A nanobody against a Paenibacillus 3-dehydroquinate dehydratase

The target was a 3-dehydroquinate dehydratase from Paenibacillus, possibly just one domain of the protein, and the binder was a nanobody of 121 residues.

Target sequence: MKTMISLQNKIIPVYLNESNNKKALDKLGEVLNRKLETGKTAVKNCIRSLISVEISGSEATLHAINEKDTLTISLY

Starting nanobody: EVQLVESGGGLVQAGGSLRLSCAASGRTSSIYDIGWFRQAPGKERTFVARIEWSGGSTYYADSVKGRFTISRDNAKNTVYLQMNSLKPEDTAIYYCAASTTYGGVLIWSYWGQGTQVTVSS

Here is the predicted structure of the unmutated complex.
């Protein structure tokens, strides 16, 4: 299952492993926007350079353009 | 919950025009953006166009700029995609999507079932 996010007009795919991930999707935007506002510099840089996101259960794995910037976050 | 229903797809000759509609219902006051995506057989779903619900700003993929126009009828909670100068490579299932996330990151949480557009040579 796949959907999309937009950041600064860049379109980034979100891959979902389960069909019942609507709550996780709603939370993804909230969490990413909060971390862009108040998060640590490394986390902000990861979000700004995202190439894909994977959601499994209540966790999101952020894949950045530099593969060493993979980060897993809890959504709820 | 937000529900999206696409309509207006069909078969059209190359060089022709078609207008797609996306009717939004449910908690439409929570929508920040409506967008169109498309998926050709065997290909990844790709962005086509989006419109900001409140301010009306529009954004387009490079491959459709100058040919496609996205617009909104606020009175009907409906977004339109006017597709002109259609090419066979525009053939795809077109999906309407909505984002209810405010901020610099938009999450496309709601999707329609899609409408087929086929452009014959």
């Amino acid at each position: 299952m796949k959907t999309m996010i937009s950041l600064q007009n860049k379109i980034i795919p979100v891959y979902l492993n389960e069909s019942n991930n609507k709550k996780a999707l709603d939370k993804l935007g909230e969490v990413l926007n909060r971390k862009l506002e108040t998060g640590k510099t490394a986390v902000k840089n990861c979000i700004r350079s995202l190439i894909s996101v994977e959601i499994s259960g209540s966790e999101a794995t952020l894949h950045a353009i530099n593969e060493k910037d993979t980060l897993t976050i809890s959504l709820y | 919950e937000v529900q999206l229903v696409e309509s207006g797809g069909g078969l059209v000759q190359a060089g022709g025009s078609l207008r797609l509609s996306c009717a939004a219902s449910g908690r439409t006051s929570s929508i920040y953006d409506i967008g169109w995506f498309r998926q050709a057989p065997g290909k990844e779903r790709t962005f086509v166009a989006r419109i900001e619900w409140s301010g009306g700003s529009t954004y387009y993929a490079d491959s459709v700029k100058g040919r496609f126009t996205i617009s909104r009828d606020n009175a009907k909670n409906t977004v339109y995609l006017q597709m002109n100068s259609l090419k066979p490579e525009d053939t795809a299932i077109y999906y309407c999507a909505a984002s209810t996330t405010y901020g610099g990151v938009l999450i496309w949480s709601y999707w329609g079932q899609g409408t087929q557009v086929t452009v014959s040579s």

The site combined the target's N-terminal strands, between K2 and Y15, with a helical face running from K22 to L36. Residues are numbered sequentially along each chain, without an antibody numbering scheme. Every structure and every change in binding described here came from computation, not experiment. In each round, a script made substitutions in the baseline, meaning the best design so far.

Round 1. T101→Y, in the nanobody's CDR3 loop, was predicted to diminish binding. Neither the starting design nor this variant could be placed reliably on the target, so no contacts explained why the large aromatic ring fared worse than threonine. The start remained the baseline.

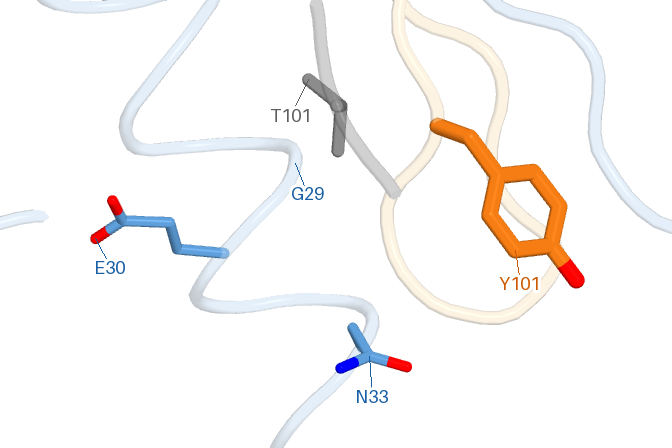
T101→Y beside target G29, E30 and N33, with the old side chain in gray, the new one in orange and the target's residues in blue. In every panel, a dashed line is a polar contact in that particular model; the discussion ignores those that don't recur across predictions.

Round 2. With I107→Y + W108→Y, both in CDR3, the modelled interface deteriorated. A branched hydrophobic side chain and an indole had each become a phenol. The binding position was still uncertain, leaving no structural explanation, and the pair was dropped.

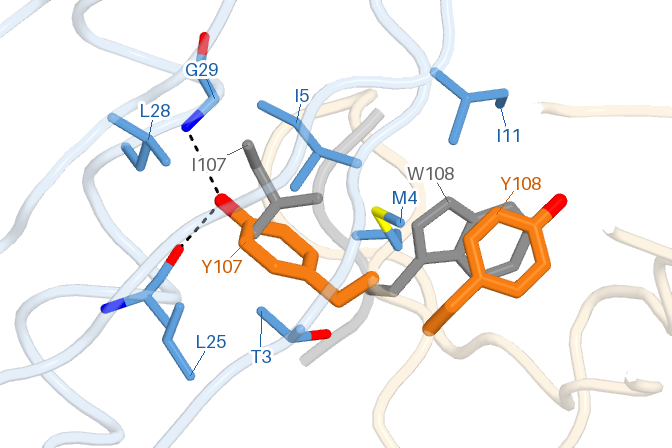
I107→Y + W108→Y, with target residues including M4, I5, L25 and G29.

Round 3. G103→S + L106→D, again in CDR3, diminished predicted binding. The loop gained a hydroxyl and a negative charge while losing a glycine and a leucine. With no dependable arrangement of the complex, the cause stayed unknown, and neither was kept.

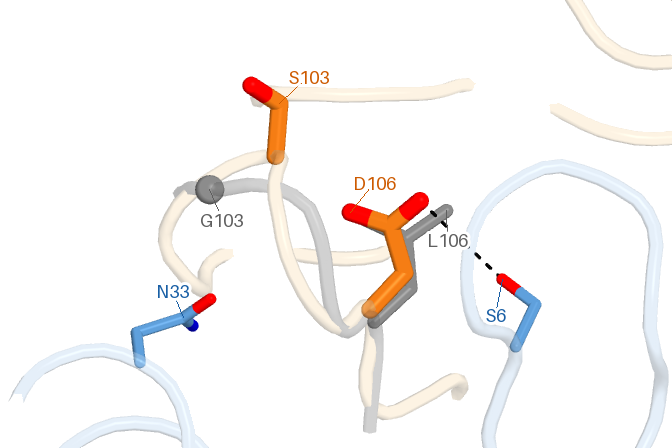
G103→S + L106→D, shown with target S6 and N33.

Round 4. R50→Y in CDR2 + Y102→N in CDR3 made the modelled interface deteriorate. The pair removed a positive charge from one loop and an aromatic ring from the other. Once more there were no trustworthy contacts to interpret, and the baseline stood.

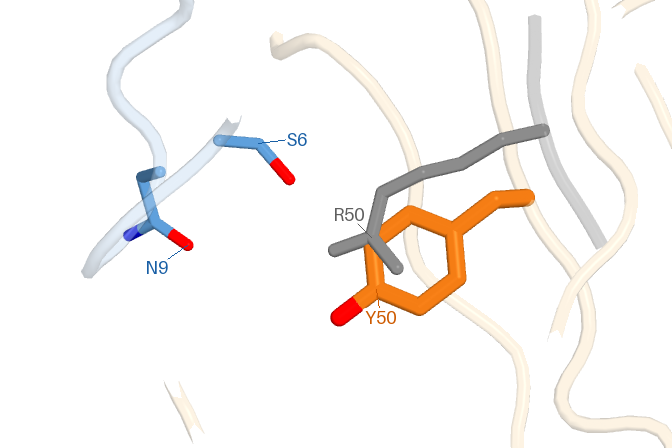
R50→Y near target S6 and N9.

Round 5. G103→A, in CDR3, was predicted to diminish binding. Adding a methyl group narrows the backbone shapes a glycine position allows, but the nanobody still had no settled place on the target, so whether that mattered was unclear. Glycine stayed.

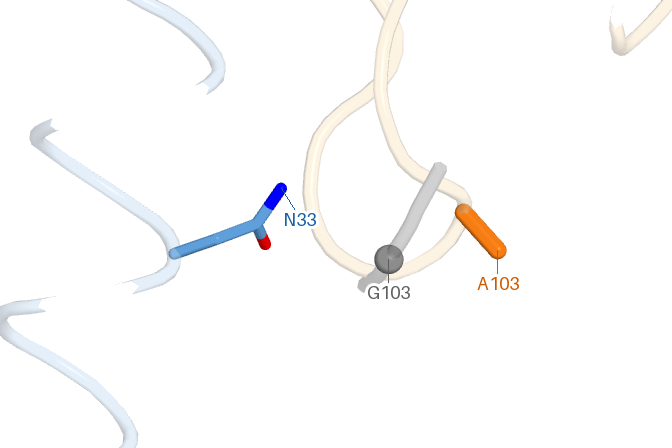
G103→A next to target N33.

Round 6. G104→A, one position further along CDR3, was predicted to boost binding greatly. The nanobody now took up a defined position, with the backbone of A104 hydrogen-bonded to target N33 on the helix. Since that bond did not involve the methyl group, alanine may have worked by steadying the loop in a shape that fitted the site. This variant became the baseline.

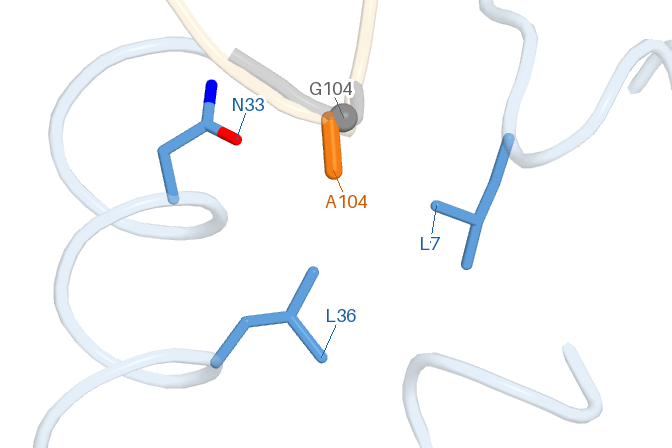
G104→A among target L7, N33 and L36.

Round 7. The modelled interface improved with T100→E + S109→K, toward opposite ends of CDR3. The nanobody's S109 had only grazed target L25 and D26, whereas the longer lysine lay against target K22 and formed a salt bridge with D26. At position 100, a threonine that had brushed D26 became a glutamate, putting like charges close together. The salt bridge seemed the likelier source of the gain, although neither substitution was tested alone. Both were carried forward.

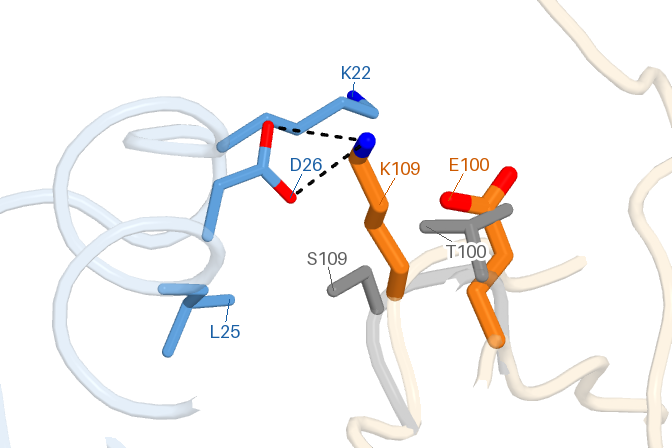
T100→E + S109→K facing target K22, L25 and D26.

Round 8. A104→G + Y110→A, in CDR3, was predicted to diminish binding. The restored glycine lost the backbone hydrogen bond to target N33, keeping only glancing contact there and with target S6, L7 and Q8. Alanine at 110 gave up the tyrosine's packing against target K22, and the nanobody's K109 stopped packing there too. Both ends of the helical face thus seemed more loosely held, and the pair was discarded.

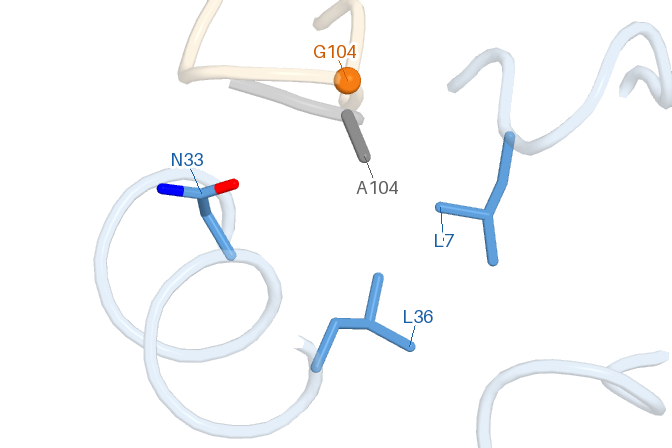
A104→G, shown with target L7, N33 and L36.

Round 9. Y110→F, at the end of CDR3, left predicted binding essentially unchanged. Phenylalanine rested against target K22 just as tyrosine had. An aromatic ring can lie along the hydrocarbon part of a lysine, so the hydroxyl appeared dispensable. The baseline kept its tyrosine.

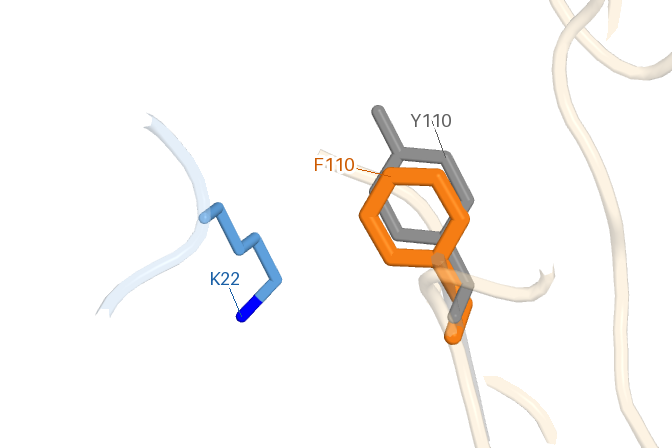
Y110→F beside target K22.

Round 10. When Y102→N + A104→R went into CDR3, the modelled interface deteriorated. The nanobody's Y102 had hydrogen-bonded to target D26 and covered D26, G29 and E30, while the short asparagine merely brushed target N33. Arginine kept the backbone bond to N33 and reached target L36, but brought its positive charge near target R48. Lost ring packing and charge repulsion could each have outweighed the additions, which included nanobody V105 meeting target I5. Neither substitution was retained.

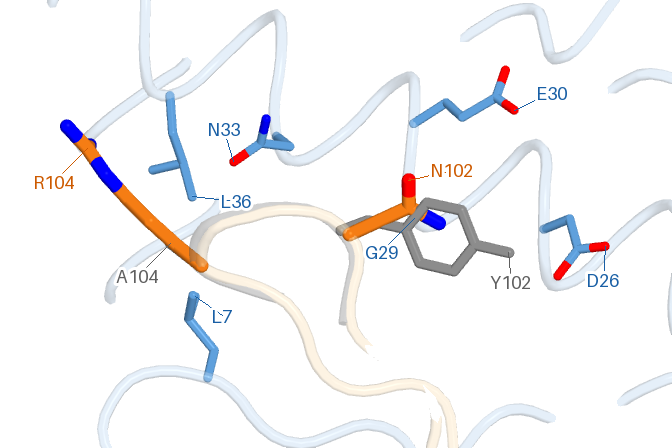
Y102→N + A104→R, with target residues including D26, G29, E30, N33 and L36.

Round 11. On its own, W108→I in CDR3 diminished predicted binding. The tryptophan had made backbone hydrogen bonds with target T3 and M4, packed against M4 and I5, and hydrogen-bonded to S6. Isoleucine preserved the backbone bonds and the M4 contact but lost I5 and S6. This suggested that the indole's breadth and its hydrogen-bond donor supplied something that hydrophobicity alone could not. Tryptophan stayed.

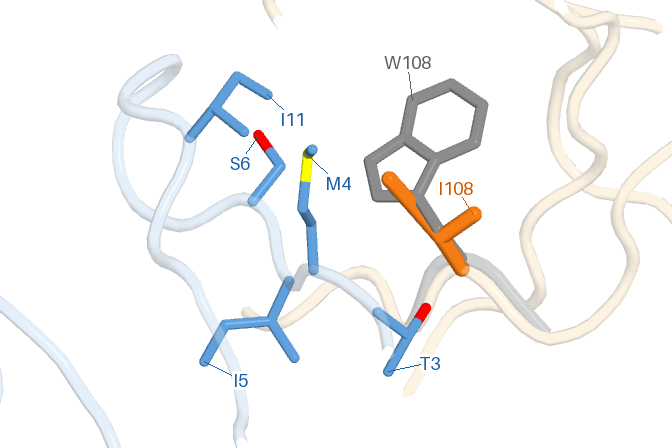
W108→I alongside target T3, M4, I5, S6 and I11.

Round 12. Y102→M + V105→A, in CDR3, was predicted to diminish binding sharply. Methionine lost the tyrosine's hydrogen bond and its packing on target D26, G29 and E30, and hardly reached target N33. Valine had packed against target L32 and N33; alanine kept L32 but met N33 through a backbone hydrogen bond instead. Nanobody I107 gained contact with target L28, yet the thinner cover over the helix probably counted for more. The baseline was unchanged.

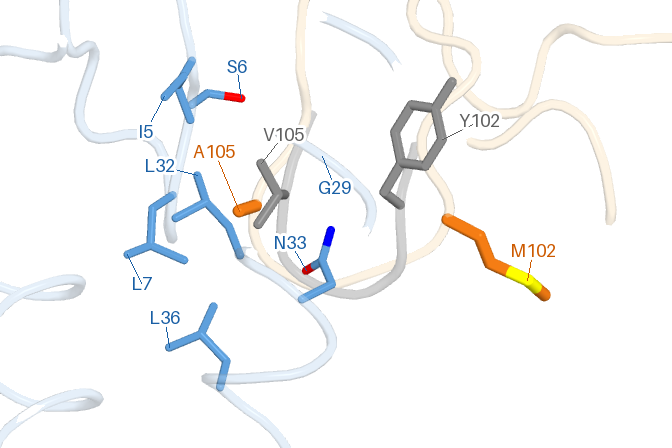
Y102→M + V105→A, with target residues including G29, L32, N33 and L36.

Round 13. The CDR3 pair G103→K + I107→L caused the modelled interface to deteriorate badly. Where glycine had skimmed target N33, lysine packed against it and formed a salt bridge with target E37. Leucine kept the isoleucine's contacts with target I5 and L25 but lost G29.

Elsewhere, nanobody Y59 met target N9, nanobody V105 gained target I5 and a backbone bond to N33, and nanobody E100 no longer sat near target D26. However, nanobody Y102 lost its hydrogen bond to D26, and framework E44 lost its salt bridge with target K2. The new contacts apparently came with a shift that cost established ones, and the pair was rejected.

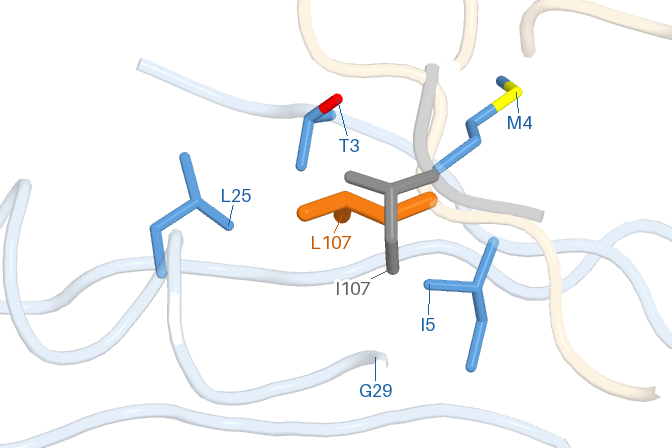
I107→L, with target residues including I5, L25 and G29.

Round 14. V105→Y + L106→V, in the middle of CDR3, was predicted to diminish binding severely. In the baseline, the valine sat against target L32 and N33, and the leucine packed on target S6 and shared a backbone hydrogen bond with it. The variant could no longer be placed reliably. Tyrosine may have been too bulky for the valine's space, though either substitution could have been responsible, and both were dropped.

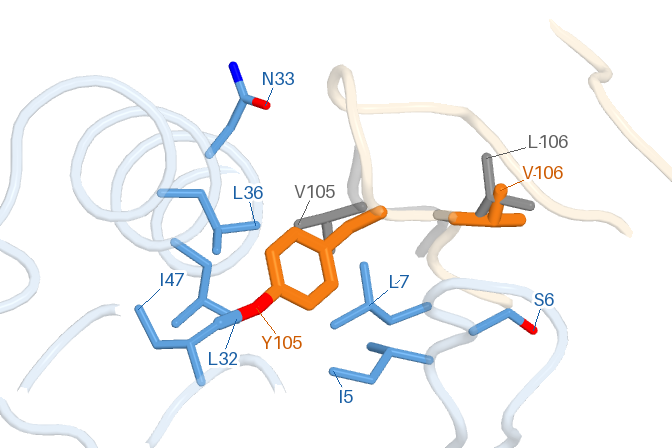
V105→Y + L106→V, with target residues including S6, L7, L32 and N33.

Round 15. With A104→Y + W108→N in CDR3, the modelled interface deteriorated steeply, and the binding position became uncertain. The alanine had bonded to target N33, and the tryptophan had spanned target T3 to S6. Losing the indole plausibly hurt, as in round 11, but a bulky ring at 104 might also have disturbed the loop. The baseline stood.

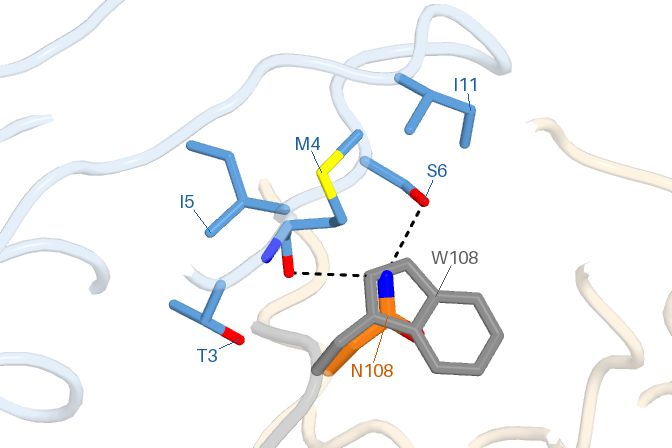
W108→N, with target residues including T3, M4, I5 and S6.

Round 16. A104→G + K109→L, both in CDR3, brought a large fall in predicted binding. No reliable complex remained to inspect. Glycine removed the methyl group that had first given the nanobody a defined position, and leucine could not reproduce the lysine's salt bridge with target D26. Both losses may have contributed, and neither substitution was kept.

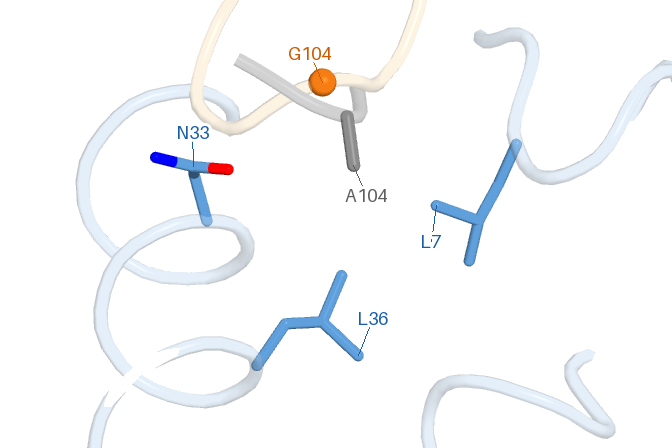
A104→G near target L7, N33 and L36, with the variant laid onto the earlier design's pose.

Round 17. Y102→D + V105→R, in CDR3, was predicted to diminish binding greatly. The variant had no dependable placement, so only the old contacts offered clues. Aspartate would have put a negative charge where tyrosine lay over the acidic target residues D26 and E30, and arginine a long, charged chain where valine met target L32. The pair was set aside.

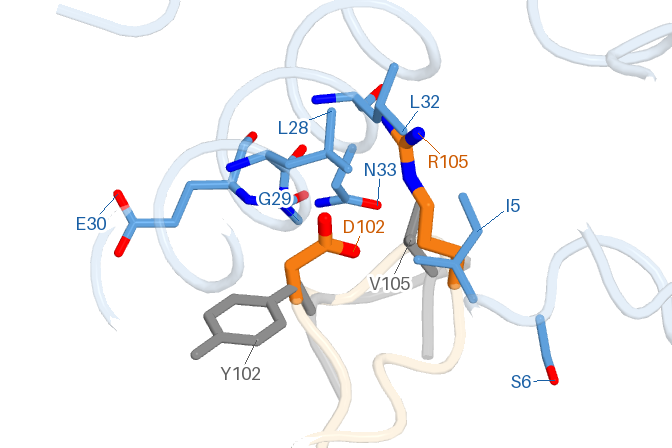
Y102→D + V105→R, laid onto the earlier design's pose, with target residues including G29, E30, L32 and N33.

Round 18. After V105→E + K109→R in CDR3, the modelled interface deteriorated drastically, again leaving the binding position unresolved. Arginine could in principle have preserved the salt bridge with target D26. A carboxylate in the valine's place against target L32 was therefore the likelier problem, although the pairing left that unproven. The baseline did not change.

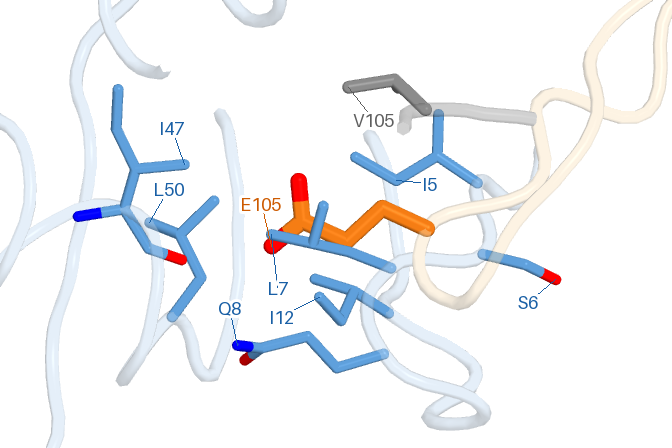
V105→E, laid onto the earlier design's pose, with target residues including I5, S6 and L7.

Round 19. V105→I + L106→E, in CDR3, was predicted to boost binding. Isoleucine kept the valine's packing on target L32 and N33 and extended it to L7 and L36. Glutamate retained both the backbone hydrogen bond and the packing that leucine had made with target S6. The extra carbon at 105 plausibly filled the hydrophobic space between strand and helix more completely, though the two substitutions were not separated. Both entered the baseline.

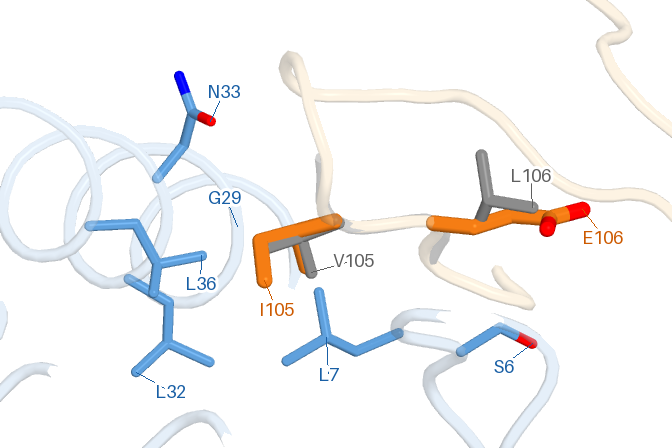
V105→I + L106→E among target S6, L7, G29, L32, N33 and L36.

That baseline was the best design overall, carrying T100→E + G104→A + V105→I + L106→E + S109→K. Its predicted binding was far better than that of the start, and the modelled interface was of moderate confidence.

Final nanobody: EVQLVESGGGLVQAGGSLRLSCAASGRTSSIYDIGWFRQAPGKERTFVARIEWSGGSTYYADSVKGRFTISRDNAKNTVYLQMNSLKPEDTAIYYCAASETYGAIEIWKYWGQGTQVTVSS

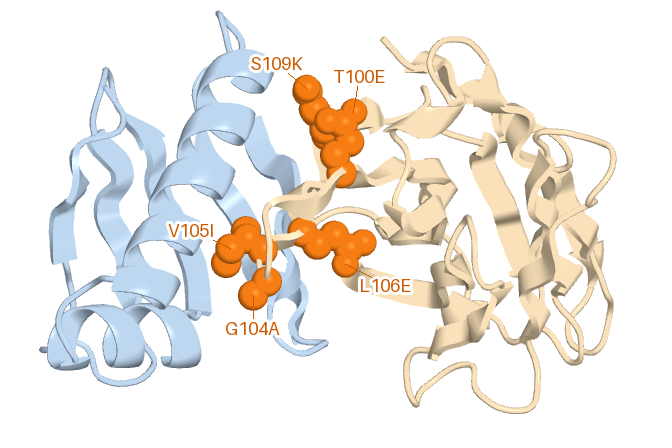
The whole final complex, with the target in pale blue, the nanobody in pale orange and the side chains that differ from the start as orange spheres.

What the predictions favored against this target was a CDR3 that followed the N-terminal strand while covering the neighbouring helix. On the strand, nanobody positions 106 and 108 supplied backbone hydrogen bonds. Tryptophan was preferred at 108, while 106 accommodated either leucine or glutamate. Between strand and helix, the favored side chains were branched and hydrophobic, with I105 against target L7, L32 and L36, and I107 against target I5, L25 and G29.

Along the helix, the models favored alanine at nanobody position 104 by target N33, tyrosine at 102 over target D26 to E30, lysine at 109 to pair with D26, and either tyrosine or phenylalanine at 110 against target K22. The nanobody's E100 came along with K109 and had no demonstrated benefit of its own. Outside CDR3, nanobody F37, F47 and W111 covered the target's M4 and I11 patch, E44 and R45 engaged target K2, and R50 hydrogen-bonded to target N9.

The predictions argued against glycine at nanobody position 104, against replacing glycine at 103, and against smaller side chains at 108. Designs that removed the ring at 102, or put a charged, aromatic or very small residue at 105, also fared worse, although that evidence came from paired substitutions. New contacts were favored when the existing hold on both strand and helix was preserved.